Biochemist: The target is an acyl carrier protein from Okeania, or possibly one domain of it.

Its sequence is: MNEQRTEQYYELIDKLVKCPNGKEPDVLDENIELVDAGFVSVLMQVGQAQIHHGNQDGAKFLFHLARELAKQLGLYPDPEAATTPAH

The starting minibinder, 92 residues long, is: NHVPTPKERELQRRMLAVKRRYMARVLEAVRRGERPSKELVRRYFRGLRIAMREIAEKYGIPYDTYAAIGLIRWRLEMARYIEELLEEKRRQ

Where does it sit?

Structural biologist: On a mostly helical surface, where target Pro25, Leu28 and Ile32 lie beside acidic Asp26 and Asp29, with His64, Glu68 and Gln72 nearby. All structures and binding effects here are computed, not measured.

Biochemist: The starting design is the current lead, and its Ala68 rests on target Pro25. True or false: p.Ala68Val strengthens binding.

Structural biologist: False; predicted binding gets far weaker. No reliable pose emerges, perhaps because branched valine needs more room than the proline leaves.

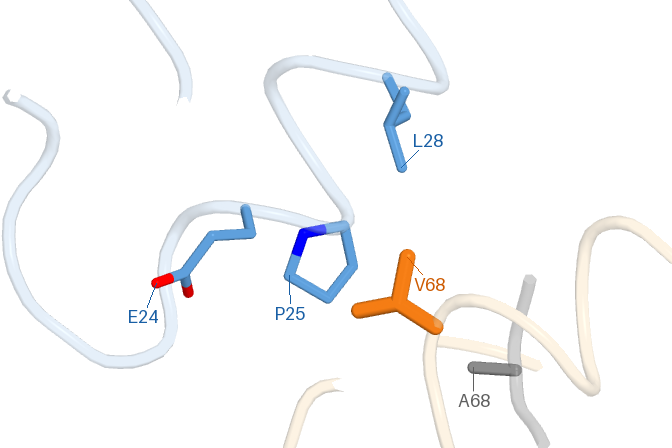
Binder change p.Ala68Val, with the old side chain gray, the new one orange, and target Glu24, Pro25 and Leu28 blue. In every panel, a dashed line is a polar contact in that particular model; a bond that most other predictions lack is treated as absent in the text.

Biochemist: Binder Gly70, in helix 3, grazes target Gln72. Assume p.Gly70Pro is introduced. Is binding predicted to drop?

Structural biologist: Yes, it is. The binder's placement becomes uncertain; proline lacks a backbone amide hydrogen and probably distorts this contact helix.

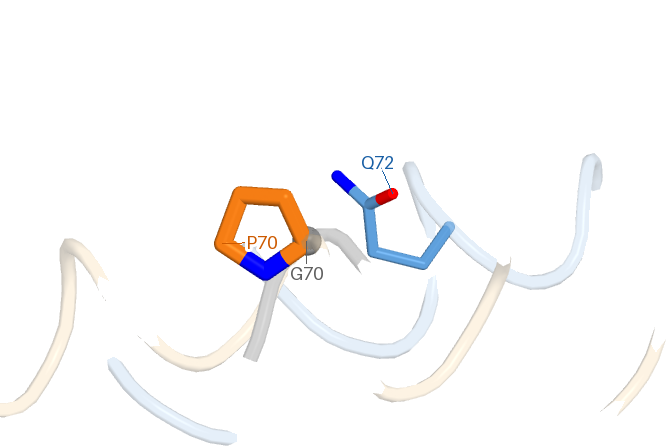
Binder change p.Gly70Pro beside target Gln72.

Biochemist: Imagine a variant differing only by p.Leu71Met, at a helix 3 position without steady target contact. How does its affinity compare?

Structural biologist: It's predicted to be lower, with no dependable pose. The contacts don't explain why.

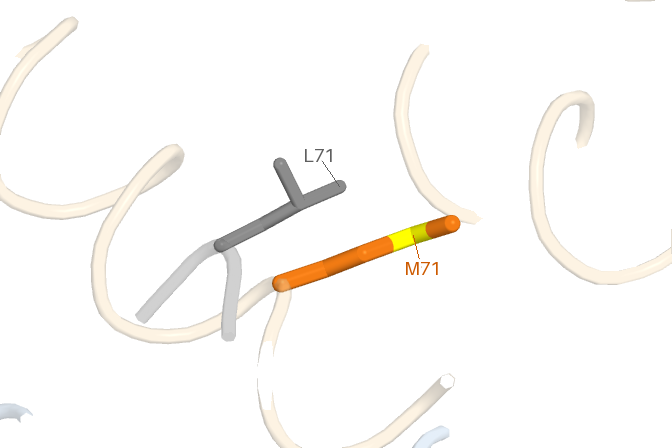
Binder change p.Leu71Met, with no target residue close enough to draw.

Biochemist: Binder Leu76 lightly brushes target Ile32, Val35 and Leu73. True or false: p.Leu76Val strengthens binding.

Structural biologist: False; modelled binding weakens, and the docking is unresolved. Valine is shorter and less suited to a helix, so it may lose reach or unsettle helix 3.

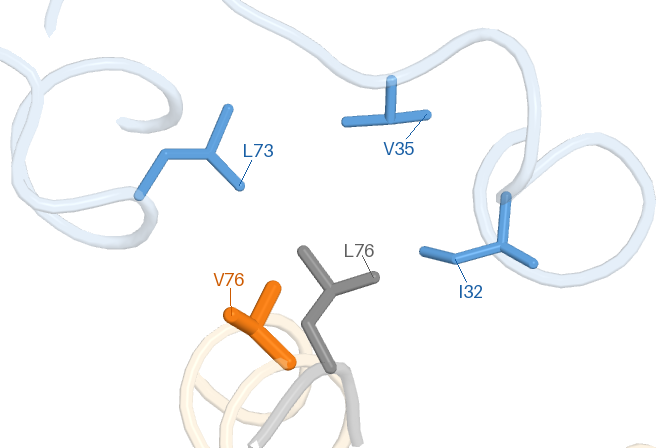
Binder change p.Leu76Val with target Ile32, Val35 and Leu73.

Biochemist: Assume that same leucine takes p.Leu76Pro, together with p.Arg42Met in helix 2, where the arginine just reaches target Asp29. Is binding predicted to drop?

Structural biologist: Yes, sharply, leaving no convincing complex. Proline may break helix 3, and losing a positive charge near an acidic patch may hurt too, but the effects can't be separated.

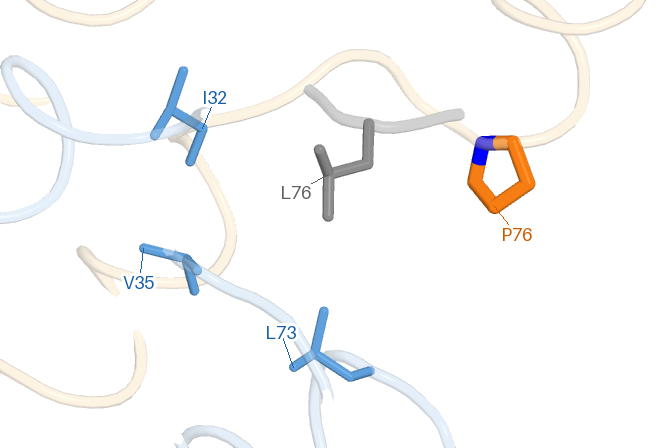
Binder change p.Leu76Pro, laid onto the earlier design's pose, with target Ile32, Val35 and Leu73.

Biochemist: Binder Thr65 and Ala68 both lie against target Pro25. Imagine p.Thr65Pro with p.Ala68Phe. How does affinity compare?

Structural biologist: Computed affinity is lower than the current lead's, and the contacts are uncertain. The phenyl ring could crowd target Pro25, or the new proline could alter the start of helix 3.

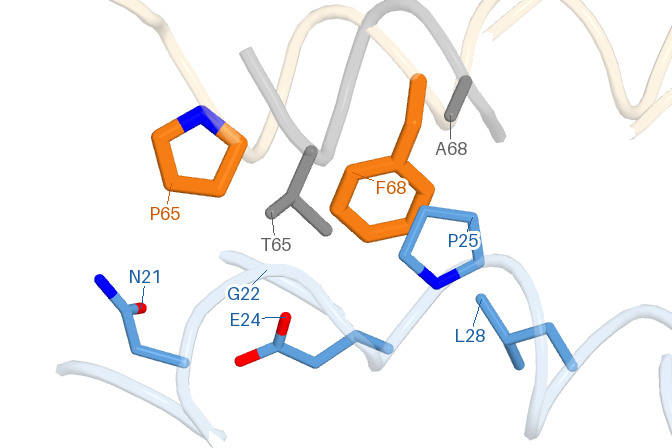
Binder changes p.Thr65Pro and p.Ala68Phe with target Asn21, Gly22, Glu24, Pro25 and Leu28.

Biochemist: Binder Leu76 skims the target's hydrophobic residues, while neighbouring Glu77 has no lasting contact. True or false: p.Leu76Glu with p.Glu77Phe strengthens binding.

Structural biologist: False; predicted binding is much weaker, with no settled arrangement. A carboxylate probably suits target Ile32, Val35 and Leu73 poorly, though the phenylalanine may share the blame.

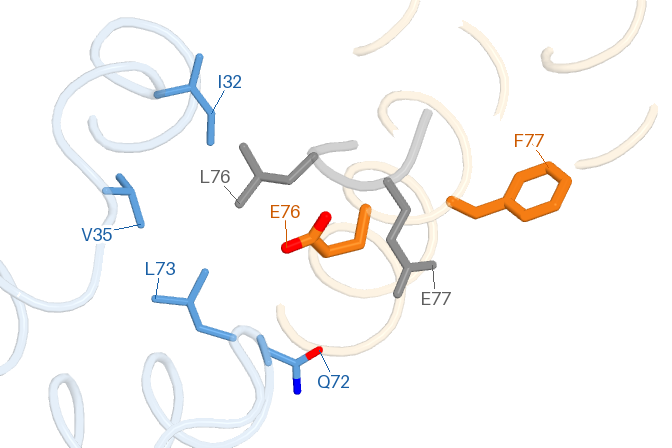
Binder changes p.Leu76Glu and p.Glu77Phe, laid onto the earlier design's pose, with target Ile32, Val35, Gln72 and Leu73.

Biochemist: Binder Tyr66, early in helix 3, leans on target His64 and Glu68. Assume p.Tyr66Trp is introduced. Is binding predicted to drop?

Structural biologist: No, it's predicted to rise greatly. Tryptophan keeps both contacts and adds target Phe61 and Leu65, so its larger ring probably buries more hydrophobic surface. This variant becomes the current lead.

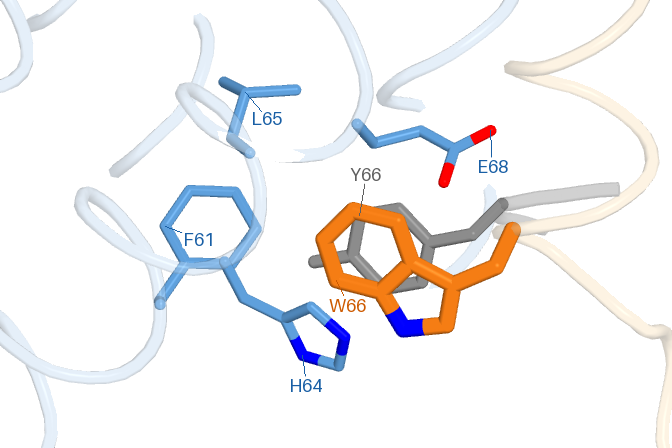
Binder change p.Tyr66Trp with target Phe61, His64, Leu65 and Glu68.

Biochemist: In that lead, binder Ile72 meets target Ile32. Imagine adding only p.Ile72Thr. How does affinity compare?

Structural biologist: Expected affinity is far lower, and no trustworthy pose remains. Smaller, polar threonine is likely a poor partner for that hydrocarbon side chain.

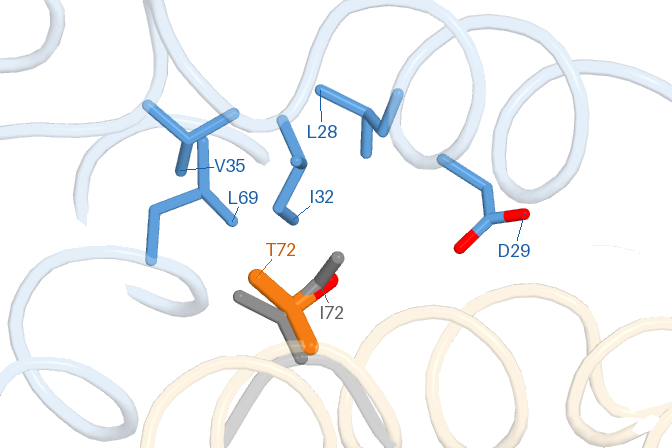
Binder change p.Ile72Thr with target Leu28, Asp29, Ile32, Val35 and Leu69.

Biochemist: Binder Arg49, in helix 2, touches target Pro25 and forms salt bridges with Asp26 and Asp29. Binder Ile69 sits against target Pro25 and Leu28. True or false: p.Arg49His with p.Ile69Val strengthens binding.

Structural biologist: False; modelled binding gets far weaker, without a clear docking position. Short, mostly neutral histidine probably can't sustain the salt bridges, and valine offers less packing surface. Either could be responsible.

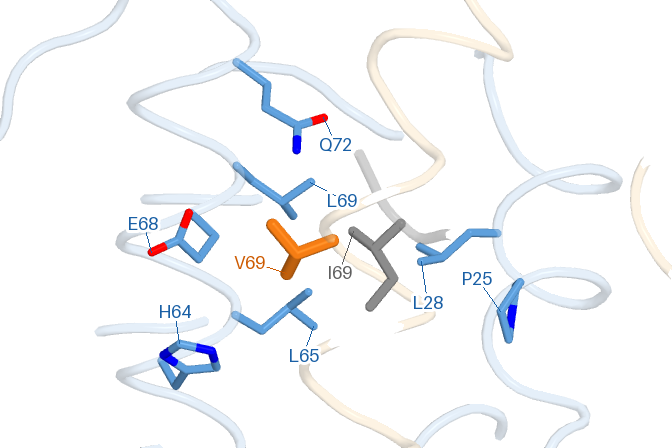
Binder change p.Ile69Val with target residues including Pro25, Leu28 and Leu65.

Biochemist: Binder Thr65 contacts target Glu24 and Pro25, and binder Ala68 shares that proline. Assume p.Thr65Val and p.Ala68Lys are introduced. Is binding predicted to drop?

Structural biologist: Yes, steeply, and the binder can't be placed reliably. Despite the acidic neighbourhood, lysine may be too long for the alanine's space, although the valine's effect isn't isolated.

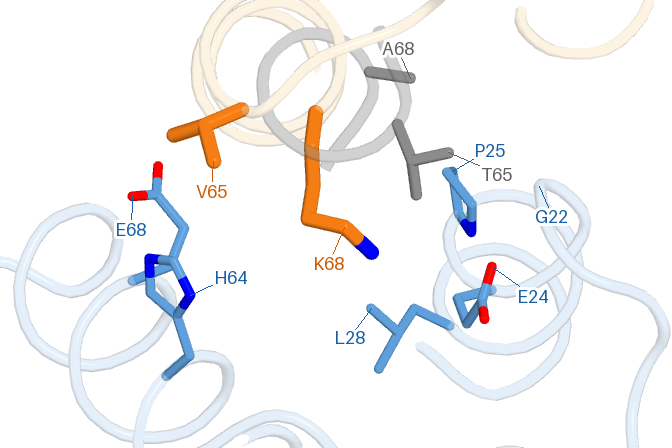
Binder changes p.Thr65Val and p.Ala68Lys, laid onto the earlier design's pose, with target residues including Glu24, Pro25 and Leu28.

Biochemist: Imagine p.Ala68Phe alone, again replacing the methyl group against target Pro25. How does affinity compare?

Structural biologist: It's predicted to be far below the current lead's, with no credible pose. Phenylalanine is enough to do harm here, which supports the idea of a tight space.

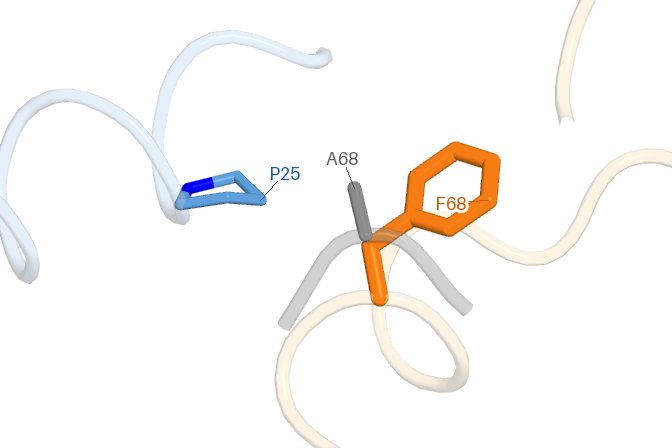
Binder change p.Ala68Phe beside target Pro25.

Biochemist: Binder Ile50 and Ile55, in helix 2, make no consistent target contact. True or false: p.Ile50Glu with p.Ile55His strengthens binding.

Structural biologist: True, predicted binding improves, and both changes join Trp66 in the current lead. Neither new residue steadily touches the target, so contacts don't explain the gain. An effect on the binder's own fold is possible.

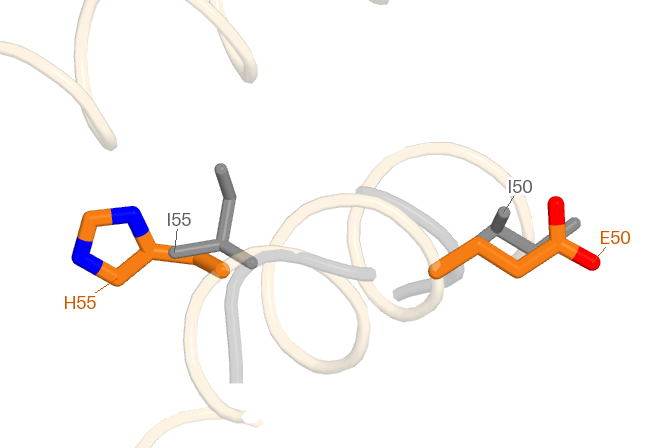
Binder changes p.Ile50Glu and p.Ile55His, with no target residue close enough to draw.

Biochemist: Binder Phe45, in helix 2, grazes target Asp29, and binder Ala68 still rests on target Pro25. Assume p.Phe45Tyr and p.Ala68Val are introduced. Is binding predicted to drop?

Structural biologist: Yes, heavily, and the interface is undefined. The valine alone does similar harm in the starting design, so crowding is the likely cause; the tyrosine's effect is unknown.

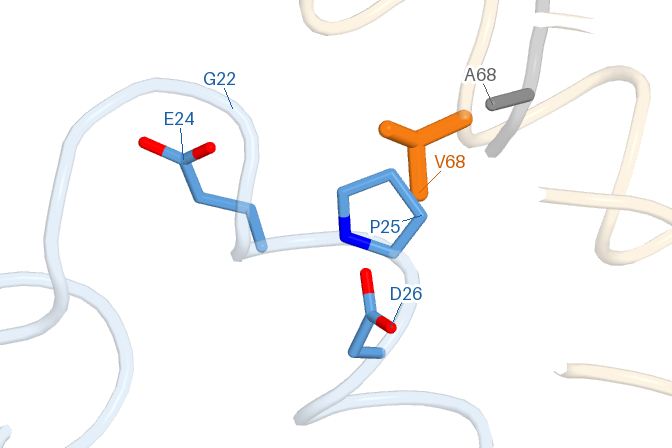
Binder change p.Ala68Val, laid onto the earlier design's pose, with target Gly22, Glu24, Pro25 and Asp26.

Biochemist: Binder Arg49 pairs with target Asp26 and Asp29, while binder Arg73 lies along target Gln72. Imagine p.Arg49Gln with p.Arg73Ile. How does affinity compare?

Structural biologist: Computed affinity is much lower, with no firm placement. Neutral glutamine can't form salt bridges, which plausibly matters, but isoleucine may also fall short of target Gln72.

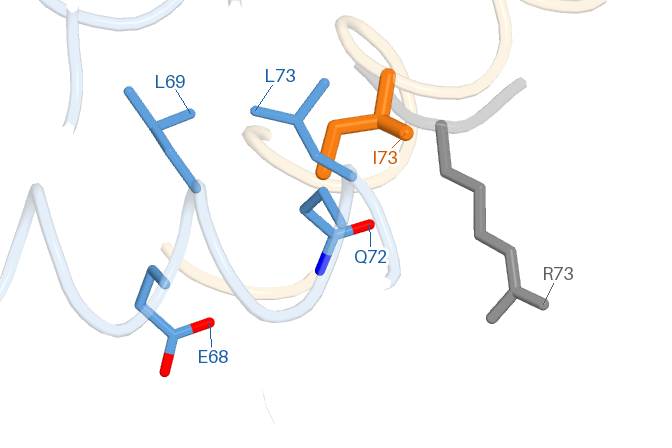
Binder change p.Arg73Ile, laid onto the earlier design's pose, with target Glu68, Leu69, Gln72 and Leu73.

Biochemist: Binder Thr65 touches target Pro25; binder Lys89, far along helix 3, has no steady target partner. True or false: p.Thr65Ile with p.Lys89Val strengthens binding.

Structural biologist: True, modelled binding improves, and both changes carry forward. Binder Ile65 keeps target Pro25 and adds Gly22 in the adjoining loop, while binder Val89 makes no regular contact. Extra nonpolar packing by isoleucine is plausible, but neither change is assessed alone.

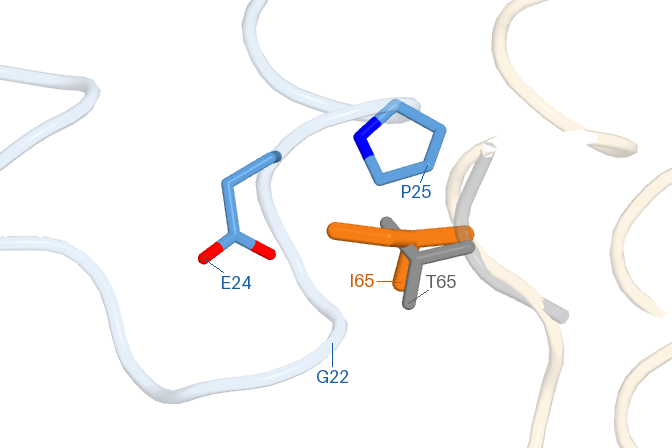
Binder change p.Thr65Ile with target Gly22, Glu24 and Pro25.

Biochemist: Which design ranks best overall?

Structural biologist: The one carrying p.Ile50Glu, p.Ile55His, p.Thr65Ile, p.Tyr66Trp and p.Lys89Val. It's predicted to bind far better than the start, with a confidently modelled interface.

Its sequence is: NHVPTPKERELQRRMLAVKRRYMARVLEAVRRGERPSKELVRRYFRGLREAMREHAEKYGIPYDIWAAIGLIRWRLEMARYIEELLEEVRRQ

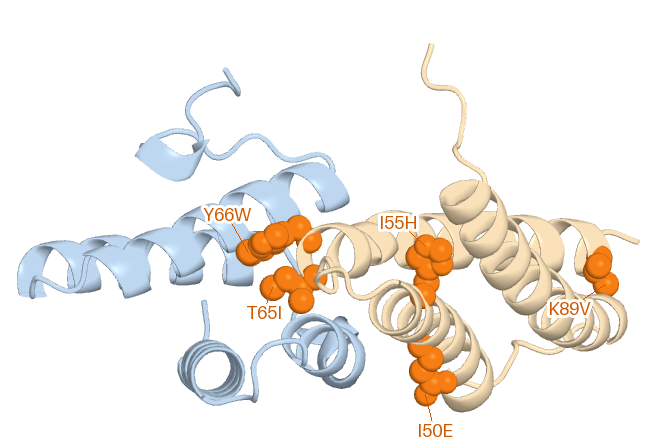
The whole final complex, with the target pale blue, the binder pale orange and side chains that differ from the start as orange spheres.

Biochemist: So what does this target want from a binder?

Structural biologist: The predictions favor a hydrophobic face on helix 3. The clearest gain is binder Trp66, a large aromatic against target Phe61, His64, Leu65 and Glu68. Binder Ile65, Ile69 and Ile72 cover the strip formed by target Gly22, Pro25, Leu28 and Ile32, with little Ala68 fitting against the proline. Binder Arg73 and Leu76 meet target Gln72 and Leu73, respectively.

They also favor arginines facing the acidic residues: binder Arg49 bridges to target Asp26 and Asp29, and binder Arg42, Arg53 and Arg75 pair with target Glu33, Asp26 and Asp29, respectively. No variant isolates an arginine's contribution, though, and binder Arg53 sits near the like charge of target Lys23.

On the binder, the predictions argue against larger residues at 68, proline within helix 3, a small polar residue at 72, a shorter side chain at 76 and, from paired changes only, adding charge at 76 or removing it at 49.